The target was the SiaC family regulatory phosphoprotein domain-containing protein from Burkholderiaceae.

Target sequence: MPTTLSFSDTALPALELAAQQATPSVKLDPTAGRVTLRGESYPENSPEFYRPIIDWVRHYLARQTSPLHIELELSYVNTGSIKCLMDLFDECEAAHQRGQAVSVAWRHHADNPRVREAAEEFRDELSLPFEISADAD

Starting antibody Fv, numbered sequentially along each chain: VH: DVKLVESGGGLVKPGGSLKLSCAASGFTFSSYDMSWVRQTPEKRLEWVAIIYYRNGSTYYSDSVKGRFTISRDNAKNTLYLQMSSLKSEDTAMYYCTRELIIDLVTTGIDYWGQGTSVTVSS VL: DIQMTQSPASLSASVGETVTITCRASGNVKFALAWYQQKQGKSPQLLVYNANNLADGVPSRFSGSGSGTQYSLKINSLQPEDFGSYYCQHIVTYPLTFGGGTKLEIK

Predicted complex (target, then binder):
């Protein structure tokens, strides 16, 4: 686990985590201003998995004026992951309300209506640009 | 207290139609996903259909797709199941069910009605 | 579609005994599993959701466990009101299929 995520406001590190059975792959790119989560998310301890991602985003938004784009290709999410995504999007929404350029894109498989339903509920609750699309494959 | 009361069951010939109703009370009906689940004479439980509260999307089991229509009337706190082209294998006790929602995700059924009996027999 | 295989189909036990009912899925159900109790002549009632969370009002002698494709419901120190039928259900993707049921009878 990298130790480069610090509470000092110095340069944010890039981070990549490989997907596992219960957790998505994670890519945090400070240069591009992009967060990418891909796969399925049903960890037994969702707050522990998502905390470094949320802290990274919070740090990015506090110190950068460049745009931030959140890209989700999540094909299954459990209730704990949804709660953590709510926290993440709340940080993004607050930044959007302050005038920062923050956007979300959620891509899902067309045959998974439970994921689409959750994504639609997020979009309805937020004012930031939030795009939902279905991949055929 | 949550209450779900089904009606409209009965005896019907193969190929016939029935419309089931479920009167809901004790909760904000318009804020819950609702489903139908049936129990066969062999006591197997079969999920039939769900209707989402937010967007009204519907999903059906393969065995009823194209023959059954789930709908709701939020002004009347009522869930419906329109059944057409009934077959003997549709014979069952039909339960109106409320979906347990935790953090925007359905996780099971927290309330079941008492059921209404449908018998499809010539 | 994910199929749920429940075992045993029937089980005889005495008051005070501990029993375990097993549910096996044909694919990973990712802890999205519920257990229901149905007493004779009544509708089912929720016992467990998300594999191991007890529904409100369910006695602590019930417990759920498992992961992946294999899940269990354990009933410690059986009481007379525990006899009836038990069903599992996965809620990971449509269709939301149930196990075939386990009838728990007094010995």
């Amino acid at each position: 686990m990298p130790t480069t995520l610090s509470f000092s406001d110095t340069a944010l590190p890039a981070l990549e985590l490989a997907a596992q059975q219960a957790t998505p792959s994670v890519k945090l790119d400070p240069t591009a201003g992009r967060v990418t989560l891909r796969g399925e998310s049903y960890p037994e301890n969702s707050p522990e998995f998502y905390r470094p991602i949320i802290d990274w985003v919070r740090h990015y938004l506090a110190r950068q004026t460049s745009p931030l784009h959140i890209e989700l290709e999540l094909s299954y999410v459990n209730t704990g992951s949804i709660k953590c995504l709510m926290d993440l999007f709340d940080e993004c929404e607050a930044a959007h309300q302050r005038g920062q350029a923050v956007s979300v894109a959620w891509r899902h498989h067309a045959d998974n209506p439970r994921v689409r339903e959750a994504a639609e509920e997020f979009r309805d609750e937020l004012s930031l640009p939030f795009e939902i699309s279905a991949d055929a494959d | 207290d949550v209450k779900l009361v089904e009606s409209g069951g009965g005896l019907v010939k193969p190929g016939g139609s029935l419309k089931l109703s479920c009167a809901a009370s004790g909760f904000t009906f318009s804020s819950y996903d609702m489903s139908w689940v049936r129990q066969t004479p062999e006591k197997r439980l079969e999920w039939v259909a769900i209707i989402y509260y937010r967007n009204g999307s519907t999903y059906y089991s393969d065995s009823v797709k194209g023959r059954f229509t789930i709908s709701r009337d939020n002004a009347k706190n009522t869930l419906y199941l329109q059944m057409s082209s009934l077959k003997s294998e549709d014979t069952a006790m039909y339960y109106c069910t409320r979906e347990l929602i935790i953090d925007l995700v359905t996780t099971g059924i927290d309330y079941w009605g008492q059921g209404t009996s449908v018998t499809v027999s010539s | 579609d994910i199929q749920m295989t429940q075992s045993p189909a029937s089980l005889s036990a005495s008051v005070g005994e501990t029993v375990t009912i097993t549910c096996r899925a044909s694919g990973n159900v990712k802890f999205a599993l519920a257990w229901y109790q149905q007493k004779q002549g009544k509708s089912p009632q929720l016992l467990v959701y998300n594999a191991n969370n007890l529904a409100d009002g369910v006695p602590s002698r019930f417990s759920g466990s498992g992961s992946g494709t294999q899940y269990s419901l354990k009933i410690n120190s059986l009481q007379p009101e525990d006899f009836g039928s038990y069903y599992c259900q996965h809620i990971v993707t449509y269709p939301l299929t149930f196990g075939g049921g386990t009838k728990l009878e007094i010995k």

All complexes here were modeled, and every binding outcome is a prediction rather than a measurement.

The first trial put tyrosine in place of heavy-chain Thr107 and isoleucine in place of light-chain Val92, and in our computational screen the pair was predicted to weaken binding greatly. Thr107, in CDR-H3, had grazed target Thr79, while Val92, in CDR-L3, had rested against target Tyr76. Both replacements were bulkier, but the variant had no reliable pose to show whether crowding was responsible.

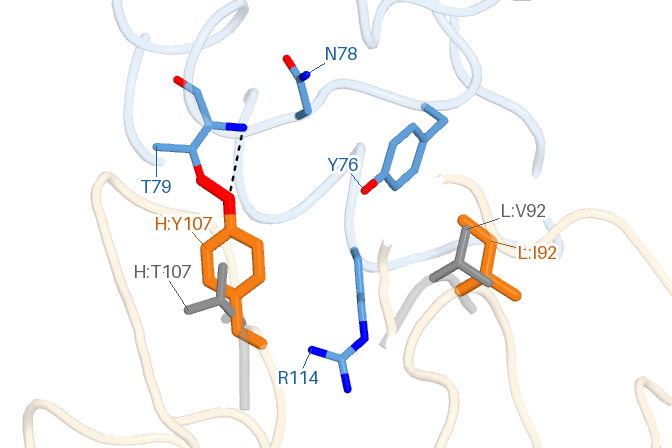
Light-chain Val92 to isoleucine and heavy-chain Thr107 to tyrosine near target Tyr76, Asn78, Thr79 and Arg114, with old side chains gray, new ones orange and target residues blue. Here and below, any dashes link polar atoms that lie close in one sampled model; the text goes by what most predictions agree on, which may be fewer bonds.

Glycine in place of light-chain Lys30, when introduced into the parent, shifted predicted binding very unfavorably. This CDR-L1 lysine had formed a salt bridge with target Glu40 and lain against Tyr42 and Tyr76. Glycine could supply neither charge nor side-chain packing, a likely explanation, although its pose was uncertain.

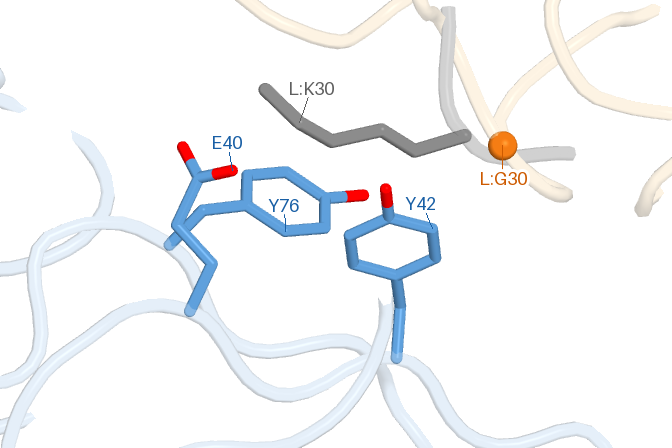
Light-chain Lys30 to glycine, overlaid on the parent's pose, with target Glu40, Tyr42 and Tyr76.

With isoleucine in place of light-chain Val92 on its own, predicted affinity went down. Again no dependable pose emerged, so we could only infer that the space beside target Tyr76 accommodated the extra carbon poorly.

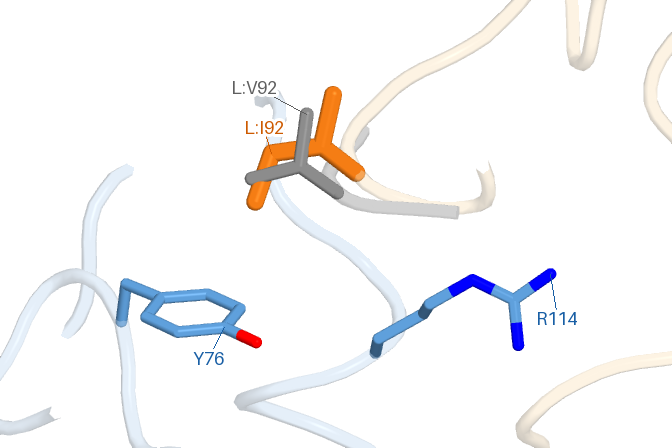
Light-chain Val92 to isoleucine, with target Tyr76 and Arg114.

Next came alanine in place of heavy-chain Tyr52, valine in place of light-chain Lys30 and histidine in place of light-chain Tyr94, and the predicted call was much worse. The tyrosines had leaned on target Glu117 and Pro113, respectively, and the lysine had paired with Glu40. With three contacts disturbed and no trustworthy pose, no single change could be blamed.

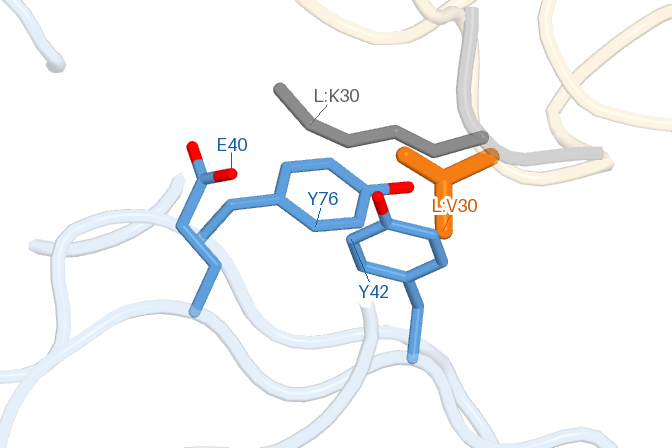
Light-chain Lys30 to valine, overlaid on the parent's pose, with target Glu40, Tyr42 and Tyr76.

In the screen, leucine in place of heavy-chain Val105 was predicted to strengthen binding greatly. Valine at this CDR-H3 position had touched target Thr79 and Ile82. Leucine kept both and also reached Val77 and Asn78, so its longer hydrophobic side chain probably filled space that valine left open. Elsewhere, heavy-chain Tyr59 gained a hydrogen bond to target Arg116. This design became the parent.

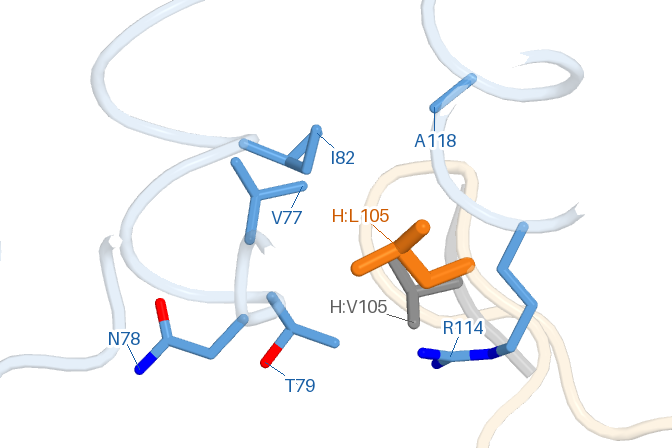
Heavy-chain Val105 to leucine, with target Val77, Asn78, Thr79 and Ile82.

Glutamate in place of heavy-chain Asp103, methionine in place of heavy-chain Leu104 and methionine in place of light-chain Ala32 together shifted predicted binding unfavorably. Glutamate kept aspartate's contacts with target Thr79, Ile82 and Lys83. Met104 held target Ile82, Glu121 and Phe122 but lost Met86. Met32 packed more fully on target Tyr76, yet several contacts elsewhere disappeared, including that of heavy-chain Leu105 with target Val77. The longer side chains may have unsettled a close fit.

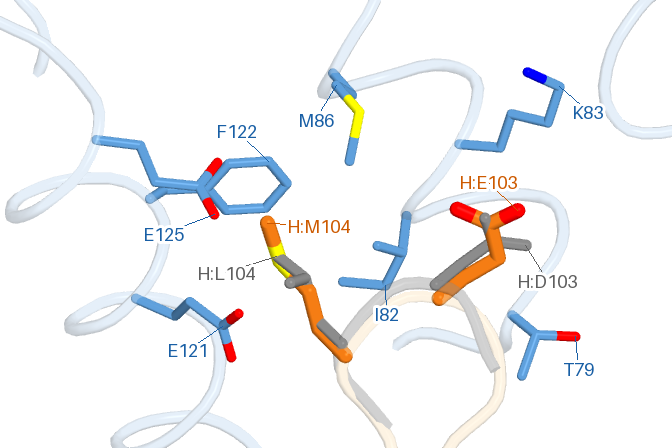
Heavy-chain Leu104 to methionine and Asp103 to glutamate, with target Thr79, Ile82, Lys83, Met86, Glu121 and Phe122.

With glutamine in place of heavy-chain Tyr59, in CDR-H2, predicted affinity stayed about flat. Glutamine still touched target Pro113 and traded the hydrogen bond to Arg116 for one to the backbone of Asp111. Neighboring contacts came and went, apparently in balance, and the parent kept its tyrosine.

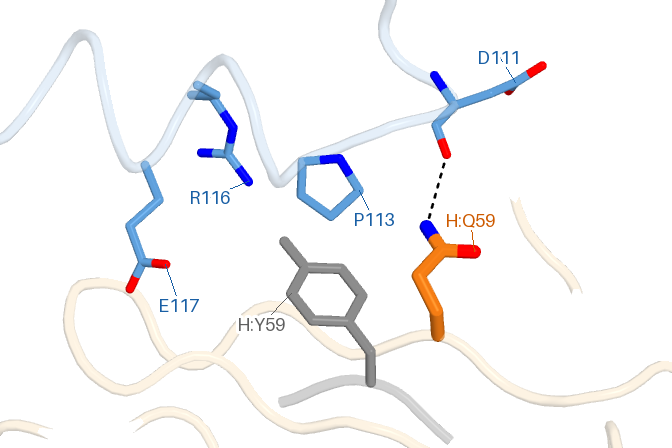
Heavy-chain Tyr59 to glutamine, with target Asp111, Pro113, Arg116 and Glu117.

Then came three heavy-chain changes, lysine in place of Tyr53, valine in place of Ile102 and proline in place of Thr106, and the predicted call was better. At position 53, in CDR-H2, a hydrogen bond to target Glu121 became a salt bridge. Val102 still met target Thr79, and Pro106 preserved the backbone hydrogen bond to target Arg114. A positive charge suited this acidic helix, and proline may have stiffened CDR-H3, but neither was tested alone. All three were carried forward.

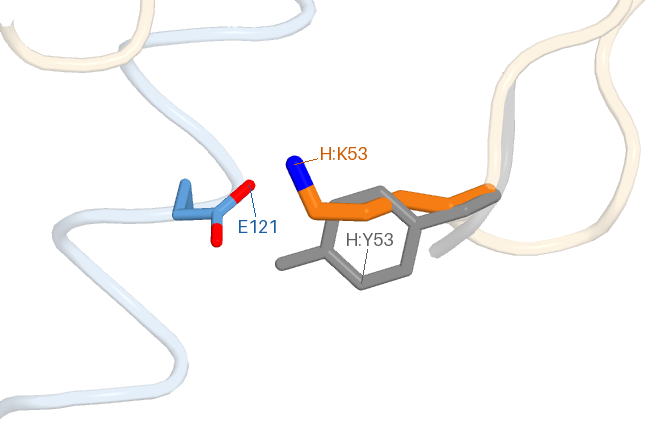
Heavy-chain Tyr53 to lysine, with target Glu121.

Our screen predicted that alanine in place of light-chain Val92 would leave binding essentially unchanged. Alanine only brushed target Tyr76 and Arg114, so valine's packing on Tyr76 seemed to contribute little. The position apparently tolerated shrinking better than growing. Valine stayed.

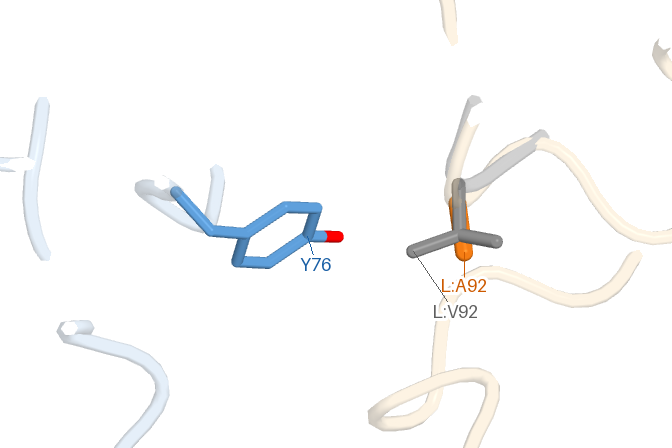
Light-chain Val92 to alanine, with target Tyr76.

Serine in place of heavy-chain Pro106 and phenylalanine in place of light-chain Lys30, once in the parent, moved predicted binding sharply for the worse. Serine retained the backbone bond to target Arg114. Phenylalanine lay against target Glu40, Tyr42 and Tyr76 but could not form the salt bridge, and neighboring light-chain Phe31 lost target Glu44. The missing charge was a plausible cause, though serine may have contributed.

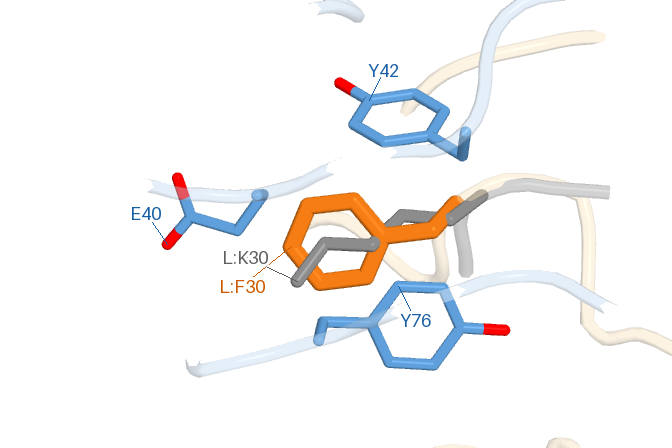
Light-chain Lys30 to phenylalanine, with target Glu40, Tyr42 and Tyr76.

With tyrosine in place of light-chain Lys30 as the sole change, predicted affinity fell. Tyrosine covered the same target residues and hydrogen-bonded to Glu40, while heavy-chain Arg54 gained a salt bridge to target Glu117. Even so, a neutral hydrogen bond seemed an inadequate substitute for lysine's ion pair.

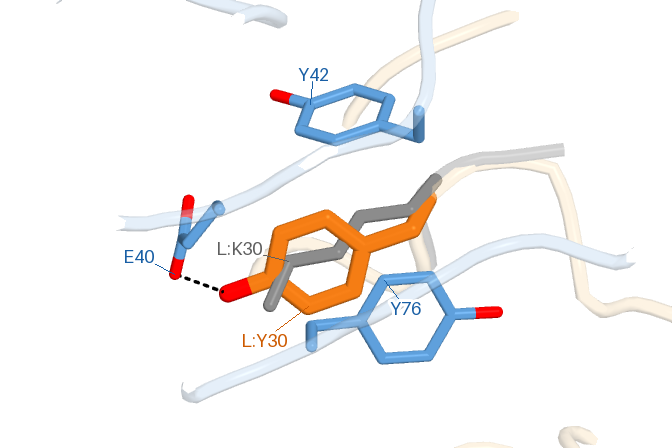
Light-chain Lys30 to tyrosine, with target Glu40, Tyr42 and Tyr76.

For isoleucine in place of Val102, valine in place of Leu105 and threonine in place of Pro106, all heavy-chain changes, the predicted call was much worse. They restored the starting CDR-H3. Ile102 still touched target Thr79 and Thr106 added a hydrogen bond to Arg114, but Val105 no longer reached Val77 or Asn78. Given leucine's earlier effect on its own, that lost packing probably explained much of the drop.

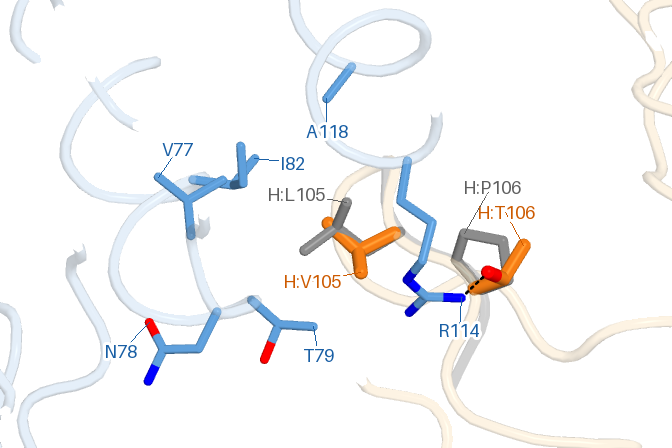
Heavy-chain Leu105 to valine and Pro106 to threonine, with target Val77, Asn78, Thr79, Ile82 and Arg114.

In the screen, aspartate in place of heavy-chain Pro106 with glutamine in place of light-chain Asn28 was predicted to leave binding about the same. Aspartate kept the backbone bond to target Arg114, as serine and threonine had. Glutamine, in CDR-L1, gave up asparagine's hydrogen bond to target Tyr42 and only skimmed Gln21 and Tyr42. Unless the changes offset each other, neither that bond nor the proline ring was essential. The parent stood.

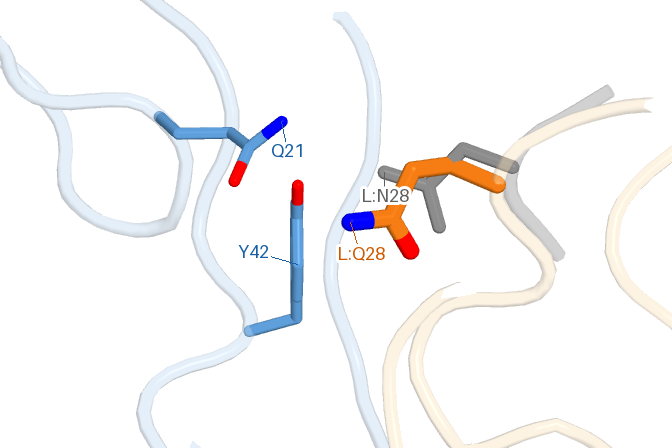
Light-chain Asn28 to glutamine, with target Gln21 and Tyr42.

Histidine in place of heavy-chain Tyr52, when set into the parent, left predicted binding roughly where it was. The smaller ring kept the packing on target Glu117, hydrogen-bonded to it and touched Pro113. However, heavy-chain Ser57 and Tyr59 lost hydrogen bonds to target Glu117 and Arg116, respectively, perhaps canceling the gain. Tyrosine was retained.

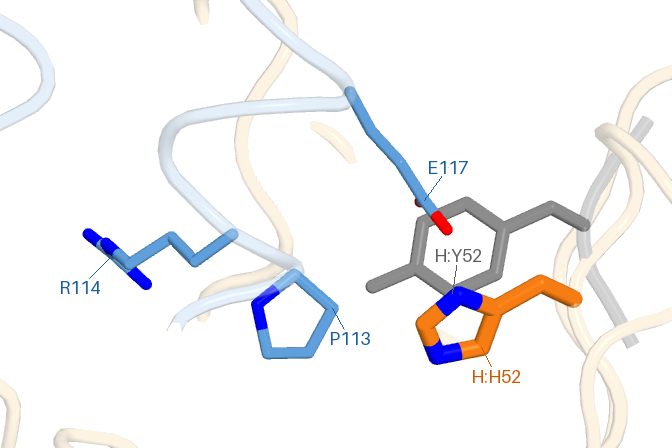
Heavy-chain Tyr52 to histidine, with target Pro113, Arg114 and Glu117.

With two light-chain changes, glutamine in place of Asn28 and serine in place of Asn50, predicted affinity declined. Glutamine again lost the bond to target Tyr42. Asn50, in CDR-L2, had hydrogen-bonded to target Thr79, whereas the shorter serine made no lasting contact. Since Gln28 had been tolerated in another pairing, suspicion fell on serine, without proof.

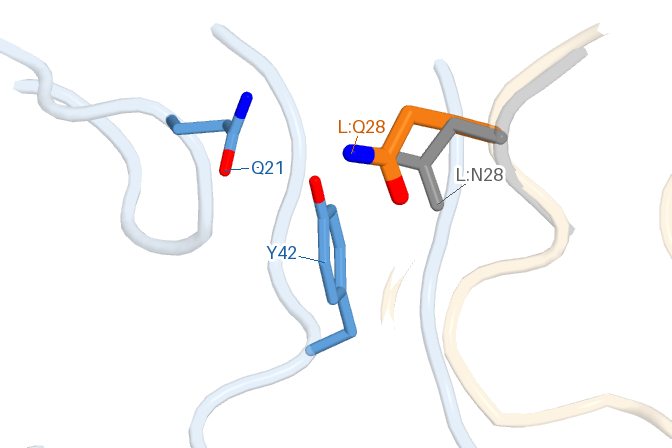
Light-chain Asn28 to glutamine, with target Gln21 and Tyr42.

For glutamate in place of heavy-chain Tyr52 with alanine in place of heavy-chain Thr107, the predicted call was much worse. Glu52 formed a salt bridge with target Arg116 but sat close to target Glu117, as did heavy-chain Asp33. Repulsion among these acids may have outweighed the new pairing. Ala107 also gave up a faint contact with target Thr79, and light-chain Asn50 lost its bond to that residue, so the cause may have been shared.

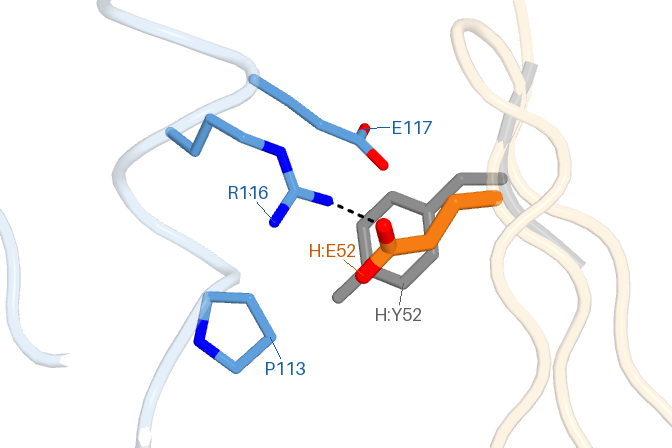
Heavy-chain Tyr52 to glutamate, with the parent overlaid on the new pose, beside target Pro113, Arg116 and Glu117.

In our screen, histidine in place of heavy-chain Asp33 with valine in place of heavy-chain Thr107 was predicted to strengthen binding. Asp33, in CDR-H1, had made no stable contact, whereas histidine packed against target Glu117. Heavy-chain Arg54 gained a salt bridge to that glutamate, and heavy-chain Ser57 switched its hydrogen bond from it to target Arg116. Valine, like threonine, just grazed target Thr79. Removing an acid near Glu117 was the likelier explanation, though the changes were never separated. Both were kept.

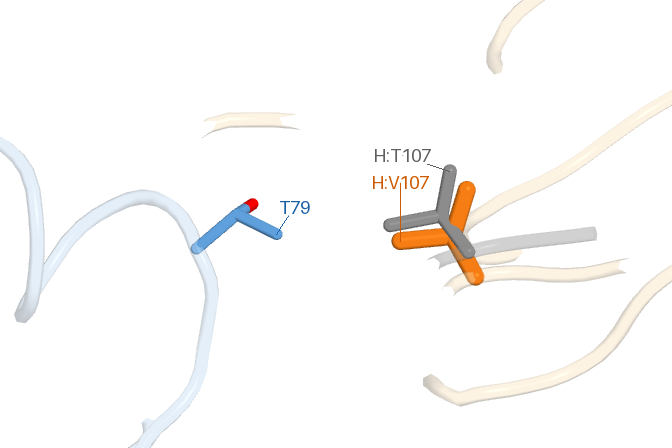
Heavy-chain Thr107 to valine, with target Thr79.

That design was the best overall, with a confidently modeled interface and predicted binding far better than the start's. It carried heavy-chain His33, Lys53, Val102, Leu105, Pro106 and Val107, with the light chain unchanged.

Final sequences: VH: DVKLVESGGGLVKPGGSLKLSCAASGFTFSSYHMSWVRQTPEKRLEWVAIIYKRNGSTYYSDSVKGRFTISRDNAKNTLYLQMSSLKSEDTAMYYCTRELIVDLLPVGIDYWGQGTSVTVSS VL: DIQMTQSPASLSASVGETVTITCRASGNVKFALAWYQQKQGKSPQLLVYNANNLADGVPSRFSGSGSGTQYSLKINSLQPEDFGSYYCQHIVTYPLTFGGGTKLEIK

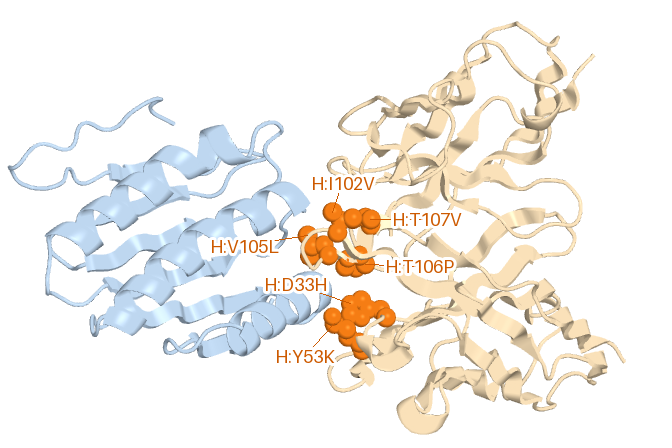
The final complex, with the target pale blue, the binder pale orange and side chains that differ from the start as orange spheres.

For this target, the predictions favored hydrophobic CDR-H3 side chains over the patch around Ile82: leucine at heavy-chain 105 to reach target Val77 and Asn78, the clearest single gain, and leucine at 104 against target Met86 and Phe122. They favored positive charges facing the target's acids, above all light-chain Lys30 at Glu40, and more tentatively heavy-chain Lys53 and Arg54 along the helix bearing Glu117 and Glu121. A ring, either tyrosine or histidine, suited heavy-chain 52, and light-chain Asn50 seemed worth keeping for its bond to target Thr79. Heavy-chain 59 and 106 appeared more forgiving. The predictions argued against uncharged replacements for light-chain Lys30, against enlarging light-chain Val92 and, on evidence from combined changes, against acidic side chains at heavy-chain 33 and 52 beside target Glu117.